Target, a PAP2 superfamily protein from Actinomycetota: MIDIQEFFTPFDERIDKFFLPLRDIPAANQILFAASNVADHSLIWFTLAAARGVRKGGASYATRAAFALLAESVLVNMGIKTIFRRKRPEWEGERPHEIRQPLTSSFPSGHASAAFTSLIILGDNDRLWPIYLGLALLIAPSRIHVRMHHASDVLAGAMVGIGYGMLIKKVFPISKSIKID

Starting binder: SEEEKKELEFARKFIESRIKMVEEILEDMEKNPEKYQFVKLNYALYTIFKKVYEYALKVVKEREKEASQ

All the structures and effects on binding described here are computational predictions, and none was measured.

## Trial 1: Met21Tyr

The first swap, Met21Tyr, fell in the binder's first helix. The starting design could not be placed reliably on the target, so Met21 had no partners to speak of. The variant's affinity was estimated to be close to that of the starting design. Its placement was just as uncertain, which left no contacts to interpret, and the start remained the parent sequence.

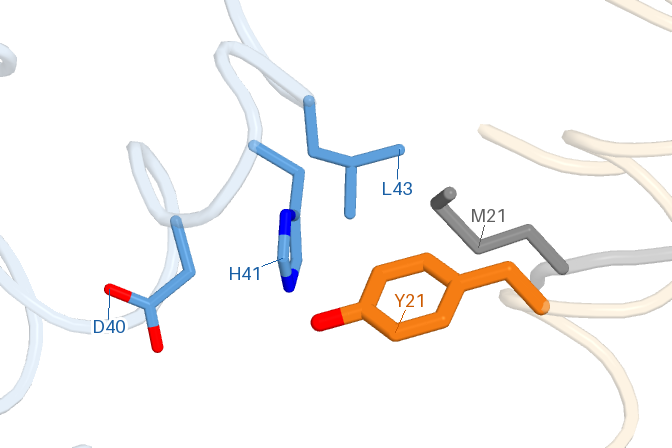
Met21Tyr near target Asp40, His41 and Leu43, with the old side chain in gray, the new one in orange and target residues in blue. Dashes in these pictures mark polar contacts in a single prediction; only those that persist from model to model count as bonds in the text.

## Trial 2: Phe38Tyr

Phe38Tyr added a hydroxyl to a ring in the loop between the binder's helices, again at a position with no assignable contacts. Bearing this swap, the binder was predicted to bind far more strongly. It now settled into a defined position, with Tyr38 against target Asn29, Gln30 and Phe33. A ring with a polar tip plausibly suits this mix of amides and an aromatic, although no hydrogen bond from the hydroxyl was evident at this stage. The variant became the parent sequence.

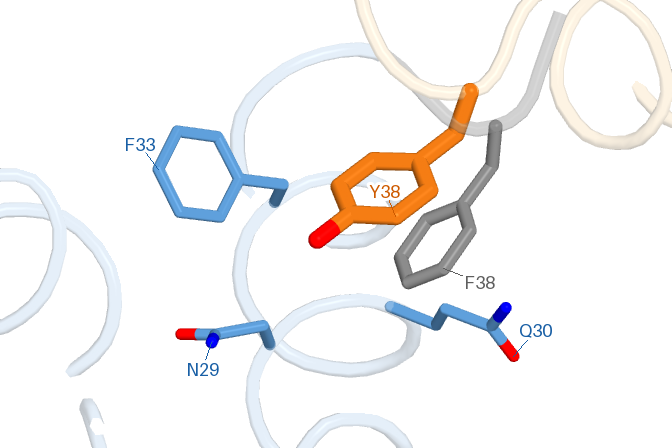
Phe38Tyr with target Asn29, Gln30 and Phe33, the old binder superposed on the new pose.

## Trial 3: Val59Ile

Val59Ile lengthened a side chain in the binder's second helix that rested against target Val54. The prediction classed the swap as sharply reducing affinity, and it was dropped. Ile59 still met Val54, so the contacts do not explain the loss. The fit may simply be particular to valine's size and shape.

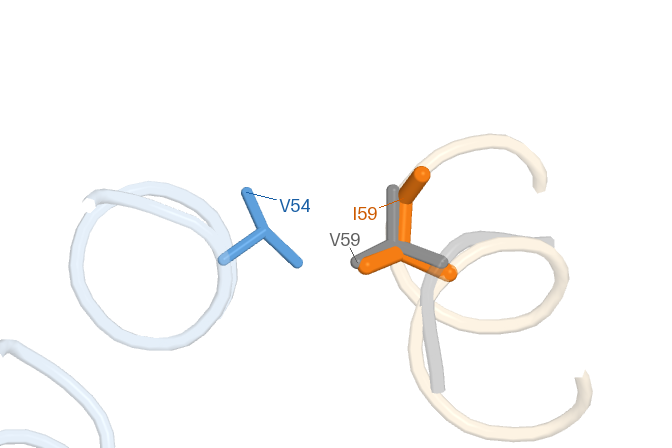
Val59Ile beside target Val54.

## Trial 4: Glu7Gln

Glu7Gln removed a negative charge from the binder's first helix, where Glu7 only grazed target Thr63. Relative to the parent sequence, the swap left the predicted association essentially unaltered. Gln7 brushed target Ser60 instead, and farther off, binder Gln37 gained a hydrogen bond to target Asn37. The charge apparently mattered little at this peripheral position, and Glu7 stayed.

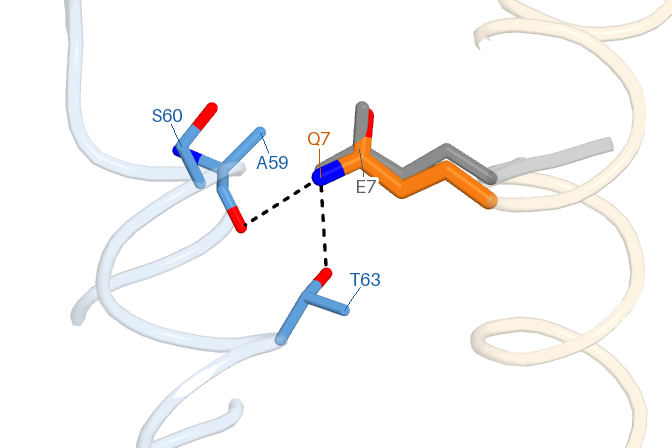
Glu7Gln with target Ala59, Ser60 and Thr63.

## Trial 5: Leu41Arg

Leu41Arg put a long, charged side chain into the binder's second helix, where leucine had leaned on target Gln30. The variant's affinity was estimated to be lower than that of the parent sequence. Arg41 hydrogen-bonded to Gln30, through both backbone and side chain, and to target His97, and it also touched target Ala34. However, binder Tyr38 lost contact with target Asn29. The new bonds may not have repaid the cost of desolvating the arginine and disturbing the tyrosine. Leu41 was retained.

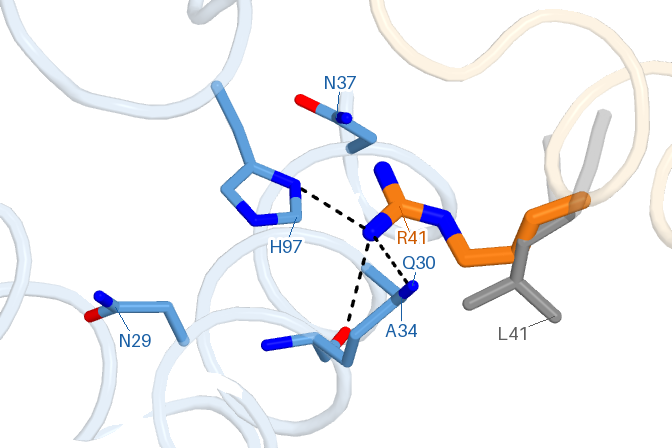
Leu41Arg with target Asn29, Gln30, Ala34, Asn37 and His97.

## Trial 6: Glu7Phe

Glu7Phe replaced the binder's glutamate, still only skimming target Thr63, with an aromatic ring. With this swap, the binder was expected to bind far less strongly. Phe7 lay against target Ala59 and Thr63, but binder Arg63 lost its hydrogen bond to the backbone of target Gly53. Since glutamine had been tolerated, bulk or lost polarity seemed a likelier cause than lost charge, with the ring perhaps nudging this end of the binder out of position. The swap was discarded.

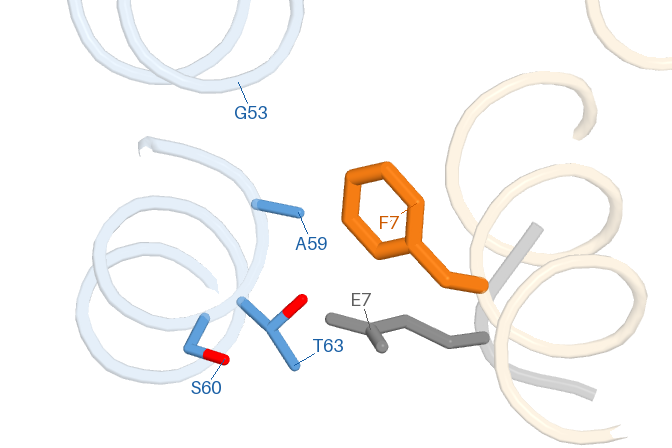
Glu7Phe with target Gly53, Ala59, Ser60 and Thr63.

## Trial 7: Arg63Glu

Arg63Glu reversed a charge late in the binder's second helix, where the arginine hydrogen-bonded to the backbone of target Gly53. The computed effect was a large drop in affinity, and the binder no longer had a well-defined position. Gly53 lies near the end of a target helix, where exposed carbonyls typically welcome a positive hydrogen-bond donor. Glutamate offers neither that charge nor a donor, which probably explains the loss. Arg63 stayed.

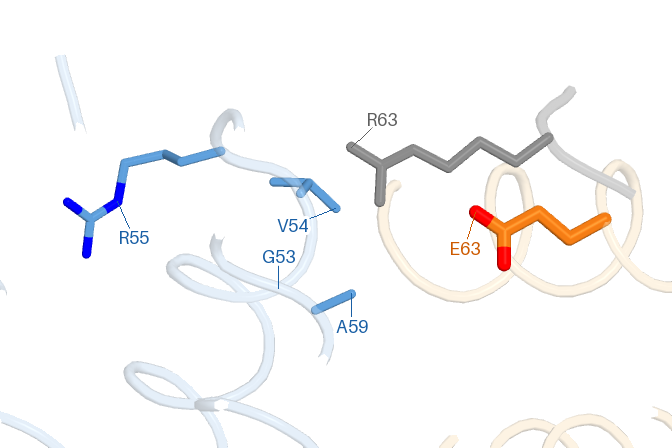
Arg63Glu with target Gly53, Val54, Arg55 and Ala59.

## Trial 8: Tyr46Ala

Tyr46Ala cut a large side chain in the binder's second helix back to a methyl. The tyrosine had covered target Val38 and Leu43 and hydrogen-bonded to the backbone of target Asn37. Relative to the parent sequence, the swap greatly weakened the predicted association, and it was not kept. The placement became uncertain, perhaps because alanine was too small to cover the hydrophobic patch. This trial alone could not separate that effect from loss of the hydrogen bond.

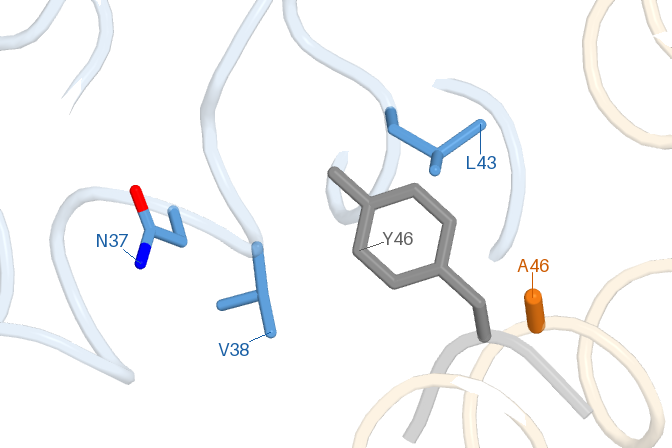
Tyr46Ala with target Asn37, Val38 and Leu43.

## Trial 9: Val59Lys

Val59Lys placed a flexible, charged side chain where the binder's valine met target Val54. The variant's affinity was estimated to be far below that of the parent sequence, and no dependable arrangement of the complex emerged. Lysine is a poor partner for a nonpolar side chain, but isoleucine had also fared badly, so the position seemed to need compactness as well as hydrophobicity. Val59 was retained.

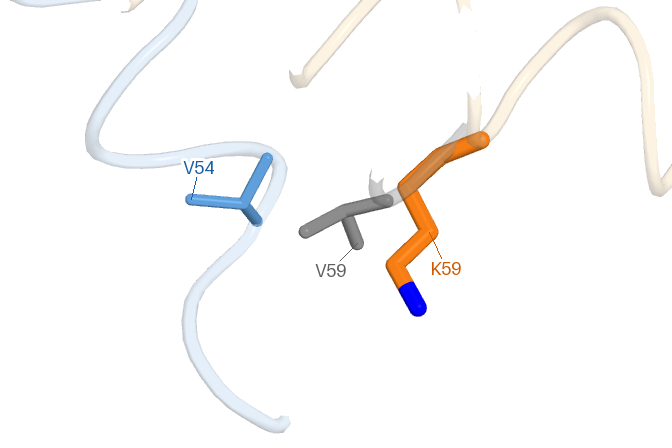
Val59Lys beside target Val54.

## Trial 10: Arg63His

Arg63His offered an imidazole in place of the binder arginine that bonded to the backbone of target Gly53. Carrying histidine, the binder was predicted to bind much less strongly, and it again lacked a settled position. Histidine can donate a hydrogen bond, but it is shorter and mostly neutral. Together with the glutamate result, this suggested a need for arginine's reach, its positive charge or both. The parent sequence stood.

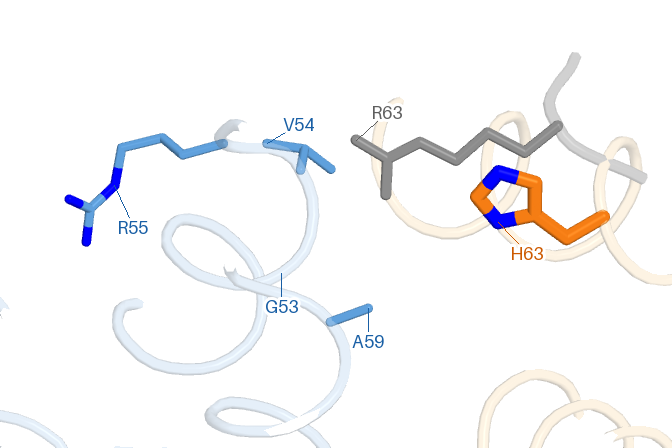
Arg63His with target Gly53, Val54, Arg55 and Ala59.

## Trial 11: Tyr46Val

Tyr46Val put a small branched side chain in place of the binder ring that spanned target Val38 and Leu43 and bonded to the backbone of target Asn37. The swap was assessed as roughly neutral for predicted affinity. Val46 made only glancing contact with Leu43, binder Val22 and Tyr53 both lost touch with that leucine, and binder Met21 came away from target His41.

The contacts do not explain why so much could be lost so cheaply. Still, the ring and its hydrogen bond appeared dispensable, and valine may have supplied a minimum of nonpolar bulk that alanine lacked. With no gain, Tyr46 stayed.

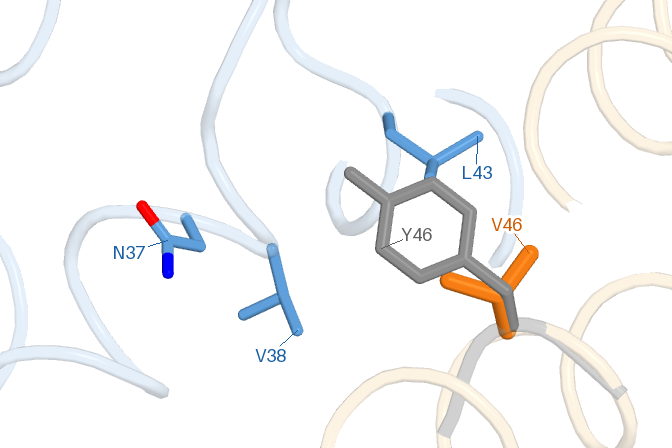
Tyr46Val with target Asn37, Val38 and Leu43.

## Trial 12: Phe10Gln

Phe10Gln exchanged a ring in the binder's first helix, which lay against target Phe67, for a polar amide. Compared with the parent sequence, the modelled association was much weaker, and the binder could no longer be placed with confidence. The aromatic pairing probably helped anchor this helix, and glutamine would bury that nonpolar surface poorly. Phe10 was kept.

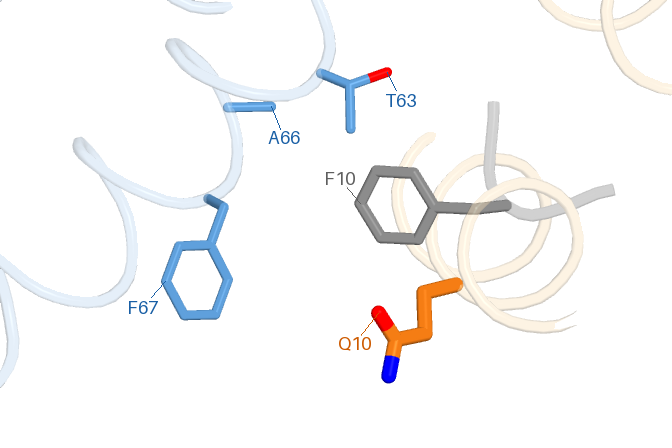
Phe10Gln with target Thr63, Ala66 and Phe67.

## Trial 13: Phe49Met

Phe49Met changed a residue in the middle of the binder's second helix that nestled among target Val38, Leu43, Ile44 and Thr47. The variant's affinity was estimated to be far higher than that of the parent sequence. Met49 kept the same partners, while binder Met21 reached target Leu43. At target His97, binder Asp28 gained a hydrogen bond and binder Lys35 made contact. A flexible methionine may have fitted these branched side chains better than a rigid ring, letting the binder seat more fully. This variant became the parent sequence.

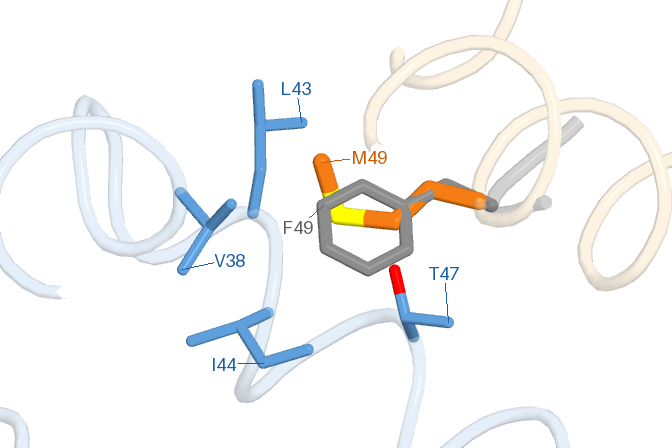
Phe49Met with target Val38, Leu43, Ile44 and Thr47.

## Trial 14: Ala11Asn

Ala11Asn introduced an amide into the binder's first helix, where alanine had made no consistent contact with the target. Bearing this swap, the binder was predicted to bind more strongly. Asn11 lay against target Thr63 and hydrogen-bonded to its side chain, as well as to the backbone of target Ala59 and Thr63. Nearby, binder Glu7 now touched and bonded to target Ser60, and binder Phe10 met Thr63.

In exchange, binder Phe14 left target Leu70, and binder Asp28 and Lys35 let go of target His97. A short amide matched to nearby polar groups apparently outweighed those losses, and Asn11 joined the parent sequence.

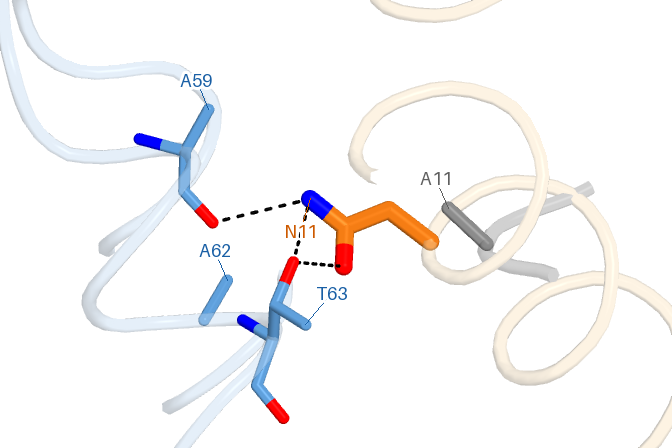
Ala11Asn with target Ala59, Ala62 and Thr63.

## Trial 15: Arg63Met

Arg63Met kept a long side chain but removed its charged tip. By now, the binder's arginine hydrogen-bonded to the backbone of target Gly53 and Val54 and also lay along Val54. The prediction marked the swap as strongly reducing affinity. Met63 scarcely reached Gly53, binder Asn11 no longer nestled against target Thr63, and binder Gln37 and Tyr38 slipped off target Phe33. Length alone seemed insufficient, and the distant losses suggested that the arginine's bonds helped align the whole binder. Arg63 stayed.

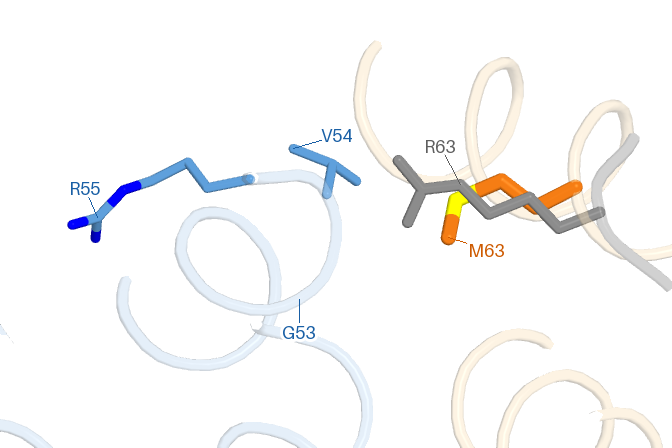
Arg63Met with target Gly53, Val54 and Arg55.

## Trial 16: Arg63Ala

Arg63Ala removed nearly all of the binder side chain that gripped target Gly53 and Val54. Relative to the parent sequence, the swap severely weakened the predicted association, and it was set aside. Ala63 had no lasting target contact. Binder Asn11 lost its close fit and backbone hydrogen bond with target Thr63, and binder Phe14 left target Ala49. Alanine should introduce no clash or repulsion, so the missing guanidinium was the simplest explanation for all the results at this position.

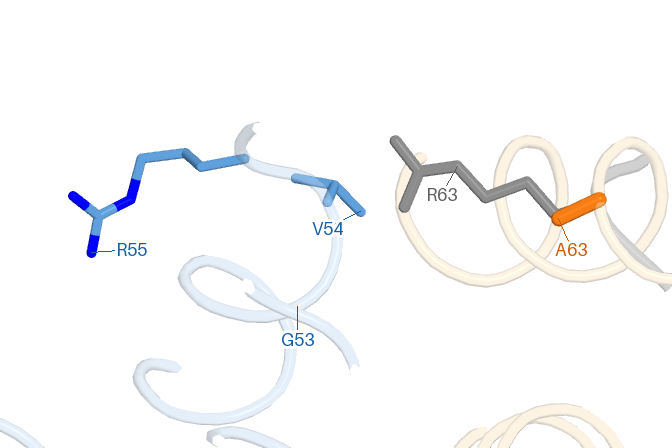
Arg63Ala with target Gly53, Val54 and Arg55.

## Trial 17: Leu45Ile

Leu45Ile moved the branch point of a side chain in the binder's second helix that rested on target Val38. The variant's affinity was estimated to be about the same as that of the parent sequence. Ile45 kept that contact, although binder Asn42 no longer pressed against target Asn37. Either isomer seemed able to cover the valine, and Leu45 was retained.

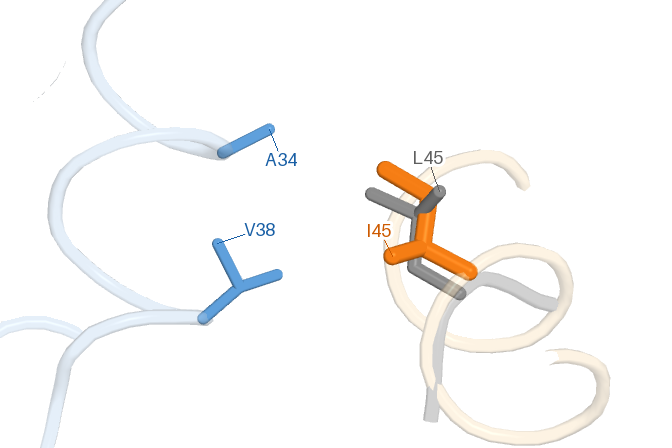
Leu45Ile with target Ala34 and Val38.

## The final design

The best design carried Ala11Asn/Phe38Tyr/Phe49Met. It had a confidently modelled interface and was predicted to bind far more strongly than the start.

Final binder: SEEEKKELEFNRKFIESRIKMVEEILEDMEKNPEKYQYVKLNYALYTIMKKVYEYALKVVKEREKEASQ

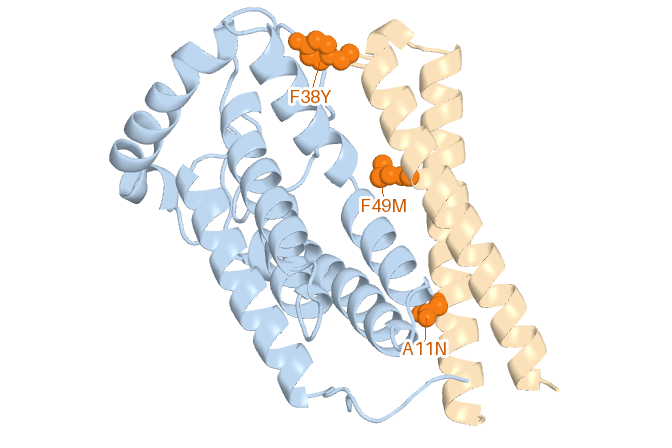
The final complex, with the target in pale blue, the binder in pale orange and the side chains that differ from the start as orange spheres.

## What this target wants

The predictions favored a hydrophobic center held between polar anchors. At the center, methionine at binder position 49 suited target Val38, Leu43, Ile44 and Thr47 better than phenylalanine. Beside it, binder position 45 accepted leucine or isoleucine, and position 46 accepted tyrosine or valine but not alanine. Binder Phe14, Arg18 and Tyr53 also engaged the target around its Phe46, though none was varied.

At one end, the predictions favored tyrosine at binder position 38, against target Asn29, Gln30 and Phe33 and, in the final model, hydrogen-bonded to His97. At the other, they favored binder Phe10 against target Phe67, Asn11 bonding to target Ala59 and Thr63, a compact Val59 against target Val54, and Arg63 bonding to the backbone of target Gly53 and Val54.

The predictions argued against every replacement tried for binder Arg63, longer side chains at position 59, glutamine at 10, phenylalanine at 7 and arginine at 41. The last two made new contacts of their own yet lowered the predicted affinity, so added contacts are best judged by what they disturb elsewhere.